# Changing a nanobody against a bacterial transcriptional repressor

The target is a transcriptional repressor from Pseudomonadota, or possibly one domain of it.

Target sequence: MNADQLIRHAHGRVTPARTRVLTTLLDAERALTHLEVAERLAPAVALDRVTLYRTLDWLVEQALAHRVAGEDRTWRFNASPGGAPAHHAHFNCTRCGQIFCIEALTPALALQLPPDFHAQQIELSIKGLCAGCNPA

Starting nanobody, numbered sequentially rather than by an antibody scheme: ELQLVESGGGLVQAGGSLTVSCAASGFTFSKAMMFWSRQAPGKERELVATIHDNGWTAYADTVKGRFTISRDNAKNTLYLQMNSLKPEDTAMYYCARLKLGLSPKWYWGQGTQVTVSG

Predicted complex (target, then binder):
């Protein structure tokens, strides 16, 4: 599904801001800060800061995106197409500071819980060196 | 469909310089983390240089200070400028991309041969 279809599926109004910001997150190969989202939108779409923050907040409220905090205490945003998955695996590179969503690990997050404990969400955070920062 | 095509390899004297390039298609190049890798005869493939979508770069210790990775997003082209070449730099040089997702996969070009004599 494209951004417009995802917004409609969430029963949201399709607006240029929502479409552009969600498309930017869907096309990203990593989690982005709000400044990085703004840089990728410019100069073609010059959203003011308030509109960008409101749009990101709305996308998170609708589970079309989610926030992840980096080691620098700065929020990053990742698209959640098809709704927020119950399980998230993120890799935080300790050298470049980028945060990658590792979708391949989501099915592997099987848990053995004590009797009558029921998981609603599993979050896995991995720290290390990404492929680009791992020395040969 | 994703394609990576390297060019610019050749024979060069030790101490010389050479630039190899990689034409990319079938994905949004400007948003991808891109890699140069190499494989010398009888050795395993090693990662040489990386450039992230935001311009952050990283290098193997063996080439740091001599090699420079760069990208031209308007031309969907990745470059590796190699200076102060040594015979040990002789290898097949590959452009590479790691696609994440449910089935993570490396994509490689066919490679371009760099031979450093002397």
């Amino acid at each position: 599904m494209n951004a417009d279809q995802l917004i409609r599926h969430a029963h949201g109004r399709v607006t240029p801001a929502r479409t552009r910001v969600l498309t930017t997150l869907l096309d990203a190969e990593r989690a982005l800060t709000h400044l990085e989202v703004a840089e990728r939108l410019a100069p073609a779409v010059a959203l003011d800061r308030v509109t960008l923050y409101r749009t990101l907040d709305w996308l998170v409220e609708q589970a079309l995106a989610h926030r992840v905090a980096g080691e620098d205490r700065t929020w990053r945003f990742n698209a959640s197409p098809g709704g927020a998955p119950a399980h998230h695996a993120h890799f935080n590179c300790t050298r470049c500071g980028q945060i990658f969503c590792i979708e391949a690990l989501t099915p592997a997050l099987a848990l053995q819980l004590p009797p009558d404990f029921h998981a609603q969400q599993i979050e896995l955070s991995i720290k290390g060196l990404c492929a680009g920062c791992n020395p040969a | 469909e994703l394609q990576l095509v390297e060019s610019g390899g050749g024979l060069v004297q030790a101490g010389g310089s050479l630039t190899v390039s990689c034409a990319a298609s079938g994905f949004t190049f400007s948003k991808a983390m891109m890699f140069w890798s190499r494989q010398a005869p009888g050795k395993e493939r090693e990662l040489v240089a990386t450039i992230h979508d935001n311009g952050w770069t990283a290098y193997a210790d063996t080439v740091k200070g001599r090699f420079t990775i760069s990208r031209d997003n308007a031309k969907n082209t990745l470059y590796l400028q190699m200076n102060s070449l040594k015979p040990e730099d002789t290898a097949m040089y590959y452009c590479a991309r790691l696609k994440l997702g449910l089935s993570p996969k490396w994509y490689w070009g066919q490679g371009t041969q760099v031979t450093v004599s002397g």

All structures and binding outcomes here are computed predictions, and none has been measured in the lab.

## Step 1: A58N

Should A58N be adopted, the target is predicted to be held more tightly. Ala58, in the binder's CDR2, only grazes target Gly132, whereas asparagine reaches that residue's backbone and hydrogen-bonds to it. Glycine has no side chain to grip, so an amide that pairs with the main chain seems a good match. This variant becomes the incumbent, the best design so far and the base for further changes.

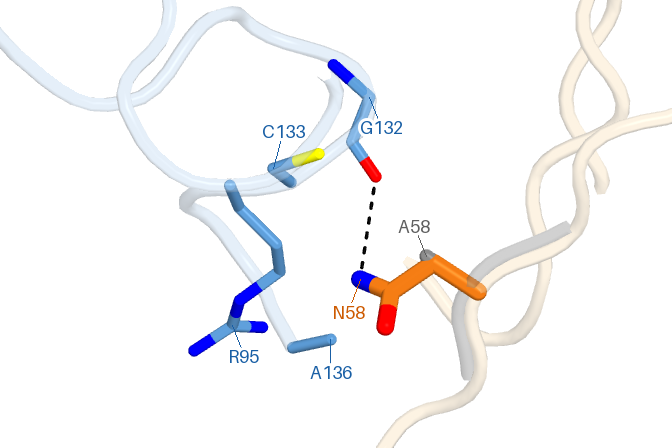
A58N, with the old side chain in gray, the new one in orange, and target Arg95, Gly132, Cys133 and Ala136 in blue. Dashes in these pictures mark polar contacts in a single prediction; the text follows the consensus of the predictions, so the two can differ.

## Step 2: L98K

Following L98K, the complex shows severely impaired predicted binding. Leu98 in the binder's CDR3 makes only glancing contact with target Ala131, yet with lysine there the nanobody cannot be placed reliably on the target. So small a contact does not explain the loss, though the leucine may help shape its own loop. Leu98 stays.

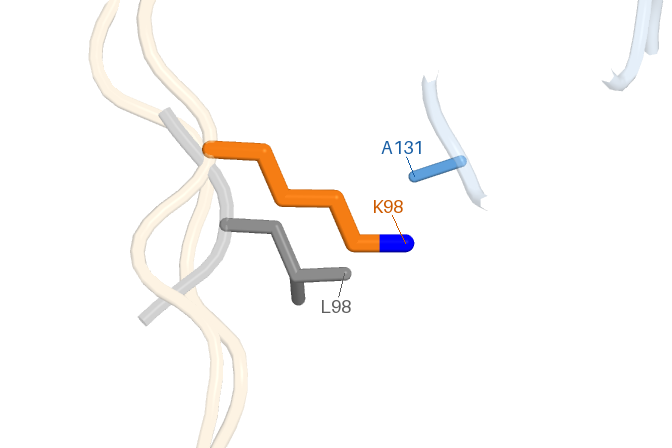
L98K beside target Ala131.

## Step 3: N58W and G101H

The complex with a binder bearing N58W and G101H is predicted to be far looser than with the incumbent. No dependable binding arrangement emerges. Tryptophan removes the CDR2 amide that bonds to target Gly132, while histidine adds bulk to a CDR3 glycine lying lightly against target Glu103 and Ala104. Either or both could be responsible, and neither is kept.

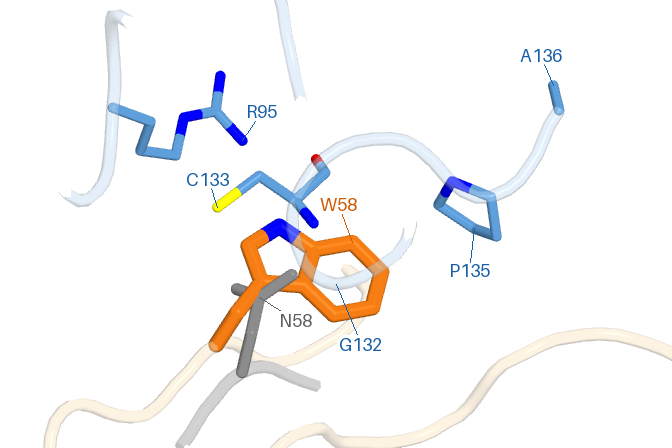
N58W with target Arg95, Gly132, Cys133, Pro135 and Ala136.

## Step 4: L102Y

As a result of L102Y, predicted affinity holds about level. Tyrosine at this CDR3 position rests against target Glu103 just as leucine does, and binder Gly101 picks up a backbone hydrogen bond with target Ala104. There appears to be room for a ring but no clear reward for it, so the incumbent keeps Leu102.

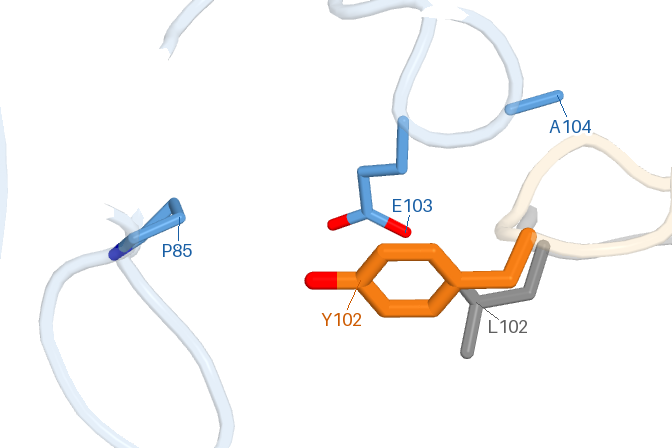
L102Y with target Pro85, Glu103 and Ala104.

## Step 5: W56R

Should W56R be adopted, a tighter hold on the target is expected. In the binder's CDR2, Trp56 lies against target Cys96, while the long, flexible arginine lies against target Arg95 as well. Two arginines repel, so packing is a likelier source of the gain than charge.

Other contacts shift too. Binder Met33 and His52 settle onto target Gly132, and binder Asp53 hydrogen-bonds to target Gln98. Meanwhile the binder gives up Thr50's hydrogen bond to target Gly132, His52's packing against target Gln98 and Trp106's contact with target Ala131. The benefit may come from this resettling as a whole. W56R joins the incumbent.

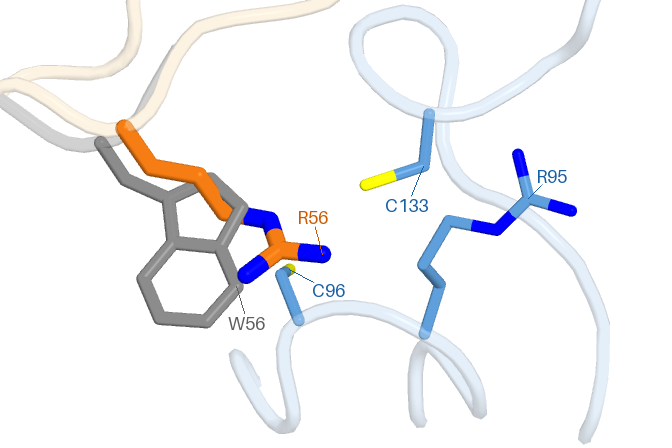
W56R with target Arg95, Cys96 and Cys133.

## Step 6: A32N

Following A32N, the modelled complex shows impaired binding. Alanine and asparagine at this CDR1 position both just brush target Glu29. Elsewhere, binder Lys31 gains a salt bridge to target Asp27 and binder Trp106 returns to target Ala131, so the contacts do not account for the decline. Ala32 stays.

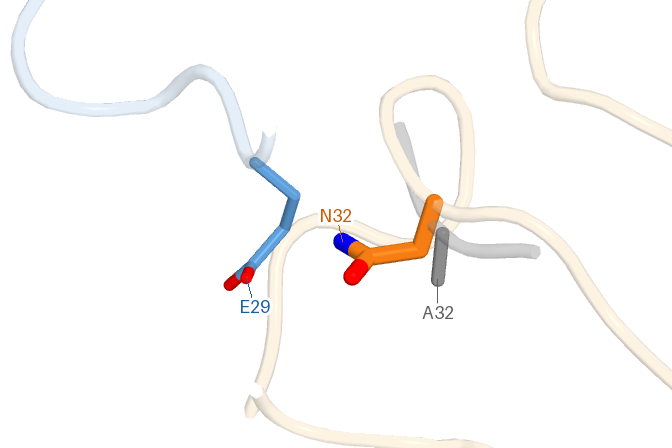
A32N beside target Glu29.

## Step 7: K31Q

With the binder bearing K31Q, the complex is predicted to be tighter than with the incumbent. Lys31 in the binder's CDR1 leans on target Arg40, bringing positive charges together. Glutamine keeps that contact, adds a hydrogen bond to the arginine and also touches target Asp27. A neutral amide, able to donate and accept hydrogen bonds, plausibly suits this patch of mixed charge better. The backbone bond from binder Gly101 to target Ala104 also forms, and K31Q is carried forward.

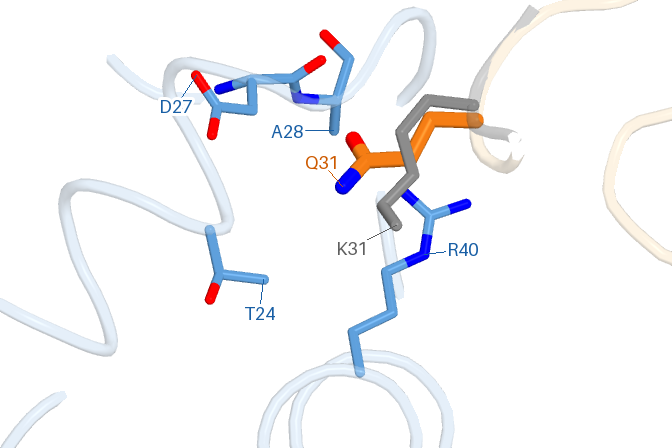
K31Q with target Thr24, Asp27, Ala28 and Arg40.

## Step 8: G101R

As a result of G101R, computed affinity decreases. The new CDR3 arginine finds partners on the target, resting against Glu29 and hydrogen-bonding to Asn78 and the backbone of Ala79. But the glycine's backbone bond to target Ala104 disappears, and binder Leu102 leaves target Glu103. The added contacts apparently cannot repay the disturbance to the loop, and Gly101 stays.

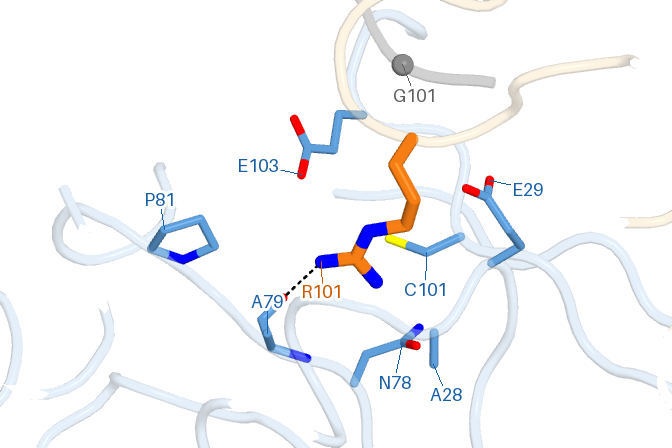
G101R with target residues including Glu29, Asn78, Ala79 and Glu103.

## Step 9: G101Q

Should G101Q be adopted, the target is expected to be held more weakly. Glutamine hydrogen-bonds to the backbone of target Ala28, but again the bond to target Ala104 goes, along with binder Leu102's contact with target Glu103. The same losses with a charged and a neutral side chain suggest that the loop relies on glycine's small size or backbone freedom. The incumbent stands.

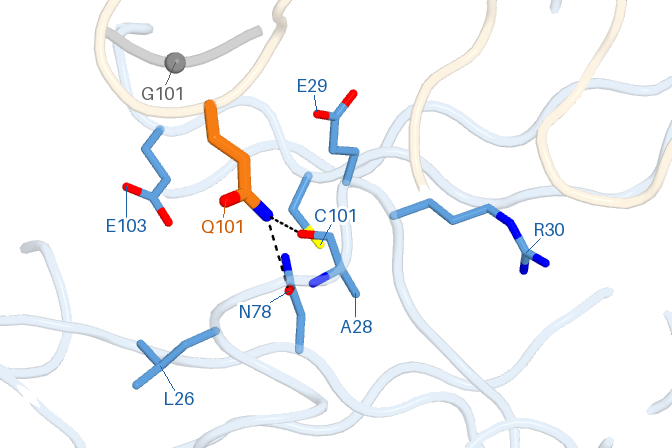
G101Q with target residues including Ala28, Glu29 and Glu103.

## Step 10: A32Y and G101Y

Following A32Y and G101Y, predicted binding is greatly impaired. Large rings replace a CDR1 alanine at the edge of target Glu29 and the CDR3 glycine bonded to target Ala104, and the resulting structure is too uncertain to read contacts from. Crowding would fit the earlier results at both positions, but the blame cannot be divided. Both changes are dropped.

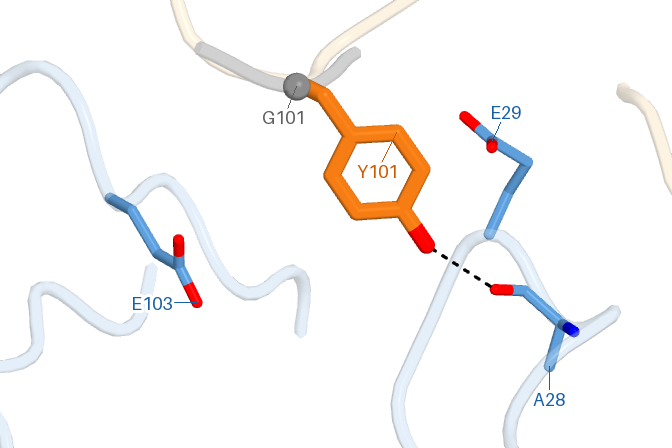
G101Y with target Ala28, Glu29 and Glu103.

## Step 11: R97A and L102F

The complex formed by a binder bearing R97A and L102F is predicted to be much looser than the incumbent's. With these CDR3 changes, the nanobody finds no convincing position on the target. Alanine cannot make Arg97's salt bridge to target Glu29, and phenylalanine replaces the leucine resting on target Glu103. Since tyrosine is tolerated at binder position 102, the lost arginine is the stronger suspect, although it is not tested alone. Neither change is kept.

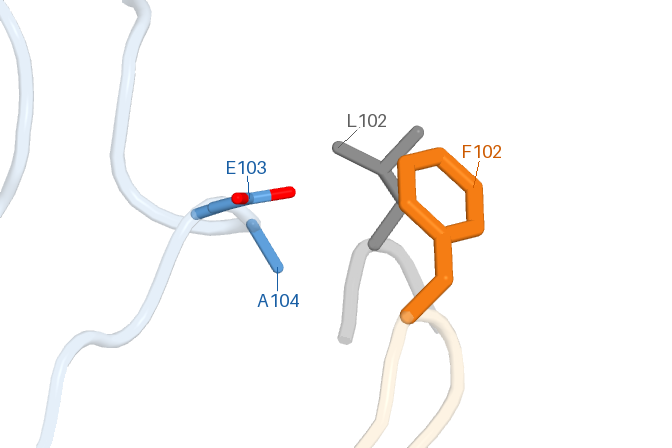
L102F with target Glu103 and Ala104.

## Step 12: D53E

As a result of D53E, predicted affinity falls sharply. Asp53 in the binder's CDR2 forms salt bridges with target Arg30 and Arg40 and a hydrogen bond with target Gln98. Glutamate preserves all of these and even packs against Arg30. The losses lie elsewhere: binder Asn58 and Gly101 no longer bond to the target backbone at Gly132 and Ala104, respectively. Accommodating an extra methylene may nudge the binder out of register. Asp53 stays.

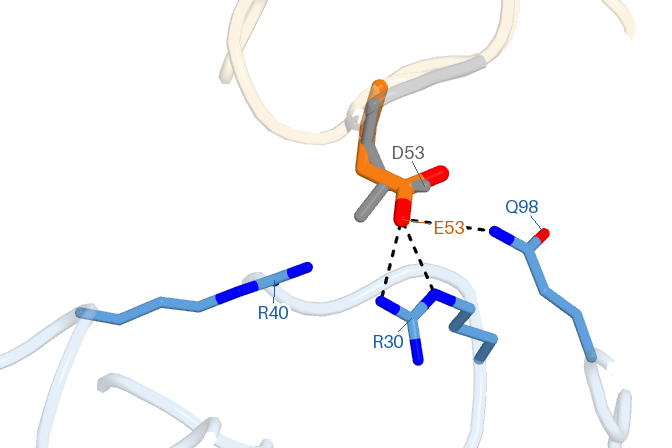
D53E with target Arg30, Arg40 and Gln98.

## Step 13: Q31N and R56E

Should Q31N and R56E be adopted together, the predicted grip on the target tightens. In CDR1, the shorter Asn31 retains glutamine's packing and hydrogen bond with target Arg40, and trades simple contact with target Asp27 for hydrogen bonds to its side chain and backbone. Binder Thr28 now bonds to that aspartate too.

In CDR2, Glu56 hardly reaches target Cys96, which the arginine lay against. It does remove a positive charge near target Arg95, however, and binder Asn58 gains a hydrogen bond to that residue. Either change could be supplying the benefit, and both enter the incumbent.

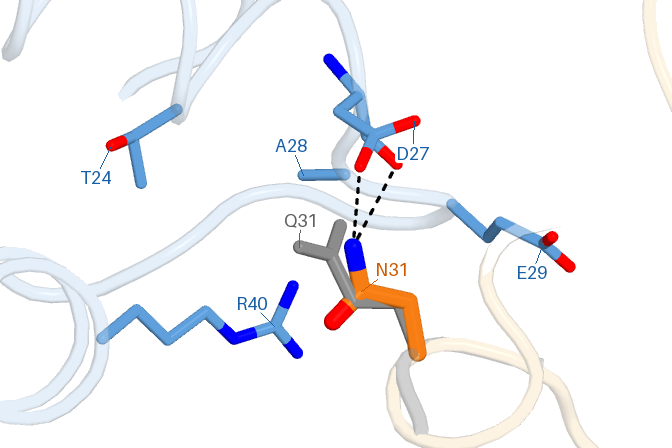
Q31N with target Thr24, Asp27, Ala28, Glu29 and Arg40.

## Step 14: L100D

Following L100D, the complex shows much poorer computed binding. Leu100 in the binder's CDR3 makes a hydrophobic contact with target Phe100. Aspartate still touches that ring and also meets target Arg30, but forms no salt bridge. Stripping water from a charge to set it against a nonpolar surface is probably costly. Binder Met33 also slips off target Gly132, and binder Asn58 loses its bond to target Arg95. Leu100 stays.

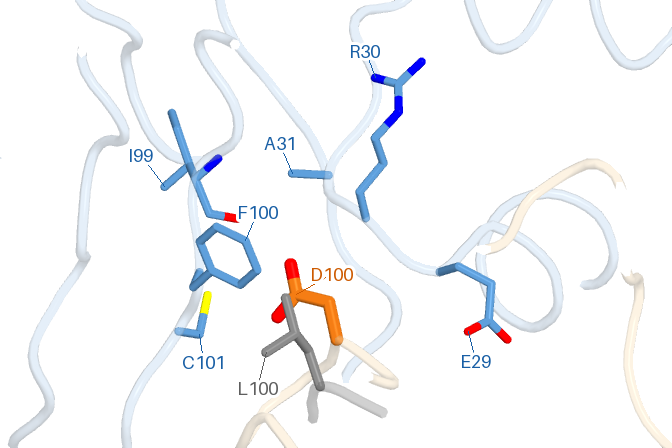
L100D, with the old binder laid onto the new pose, among target residues including Glu29, Arg30 and Phe100.

## Step 15: N58D

With the binder bearing N58D, the modelled complex is looser than with the incumbent. Binder Asn58 hydrogen-bonds to target Arg95 and the backbone of target Gly132. Aspartate makes a salt bridge with the arginine but loses the backbone bond, possibly because it lacks asparagine's donor group. The link from binder Gly101 to target Ala104 goes as well. Here a new charge pair seems to be worth less than the bonds it displaces, and Asn58 is retained.

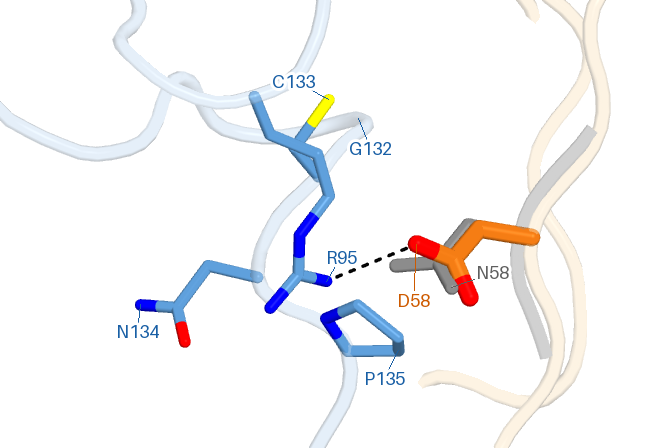
N58D with target Arg95, Gly132, Cys133, Asn134 and Pro135.

## Step 16: L100M

As a result of L100M, predicted affinity decreases. Methionine keeps leucine's contact with target Phe100, and its backbone hydrogen-bonds to target Glu29. However, binder Gly101 and Pro104 lose their hold on target Ala104, and binder Asn58 no longer bonds to target Arg95. Being hydrophobic appears not to be enough, and leucine's branched shape may seat CDR3 better. The incumbent is unchanged.

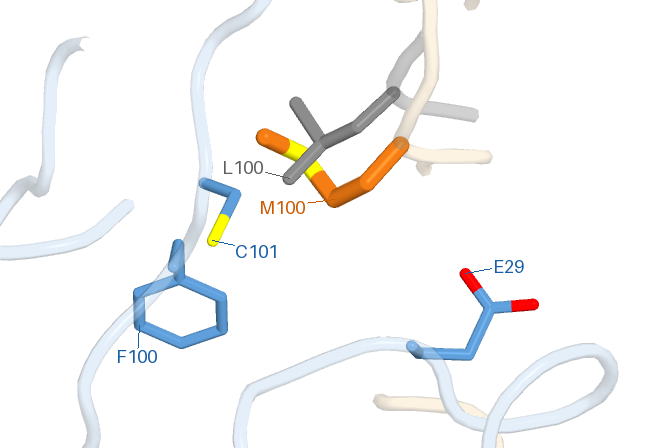
L100M with target Glu29, Phe100 and Cys101.

## Step 17: D53E

Should D53E be adopted in the binder that now carries Asn31 and Glu56, the target is predicted to be held more weakly. Glutamate keeps aspartate's links to target Arg30 and Gln98, but this time loses the salt bridge to target Arg40. Binder His52 comes away from target Cys96, and binder Gly101 again loses its bond to target Ala104. The penalty is milder than in step 12, but both results suggest that glutamate is too long for this site. Asp53 stays.

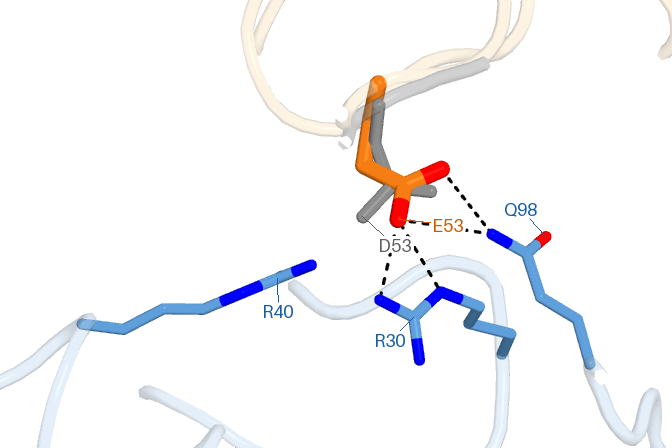
D53E among target Arg30, Arg40 and Gln98.

## The best design

The incumbent from step 13 ranks highest in the series and is predicted to bind far better than the starting nanobody. It differs from the start by K31N, W56E and A58N.

Final sequence: ELQLVESGGGLVQAGGSLTVSCAASGFTFSNAMMFWSRQAPGKERELVATIHDNGETNYADTVKGRFTISRDNAKNTLYLQMNSLKPEDTAMYYCARLKLGLSPKWYWGQGTQVTVSG

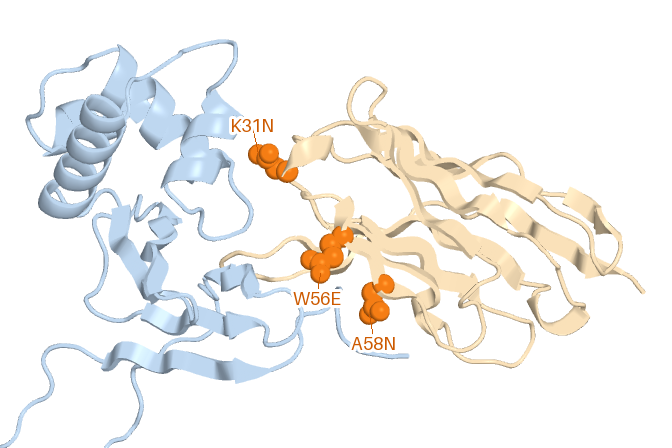
The whole final complex, with the target in pale blue, the binder in pale orange and the side chains that differ from the start as orange spheres.

## What this target wants from a binder

Around the target's charged patch of Asp27, Glu29, Arg30 and Arg40, the predictions favor closely fitted polar groups. On the binder, that means a neutral amide at position 31, the short acid Asp53 facing the arginines, and probably Arg97 opposite the glutamate.

Near target Arg95, Cys96, Ala131 and Gly132, they favor binder Asn58, which bonds to both side chain and backbone, alongside packing from binder Met33, Phe35, Thr50, His52 and Trp106. Binder position 56 needs no aromatic ring, and improved designs carry either charge there.

In the binder's CDR3, they favor Leu100 against target Phe100, with Gly101 and Pro104 meeting target Ala104. Binder position 102 accepts leucine or tyrosine.

The predictions argue against enlarging binder Ala32 or Gly101, lengthening Asp53, putting lysine at 98, or replacing Leu100 with aspartate or methionine. They also repeatedly disfavor changes that gain a local contact while giving up the hydrogen bonds to the target's backbone at Ala104 or Gly132.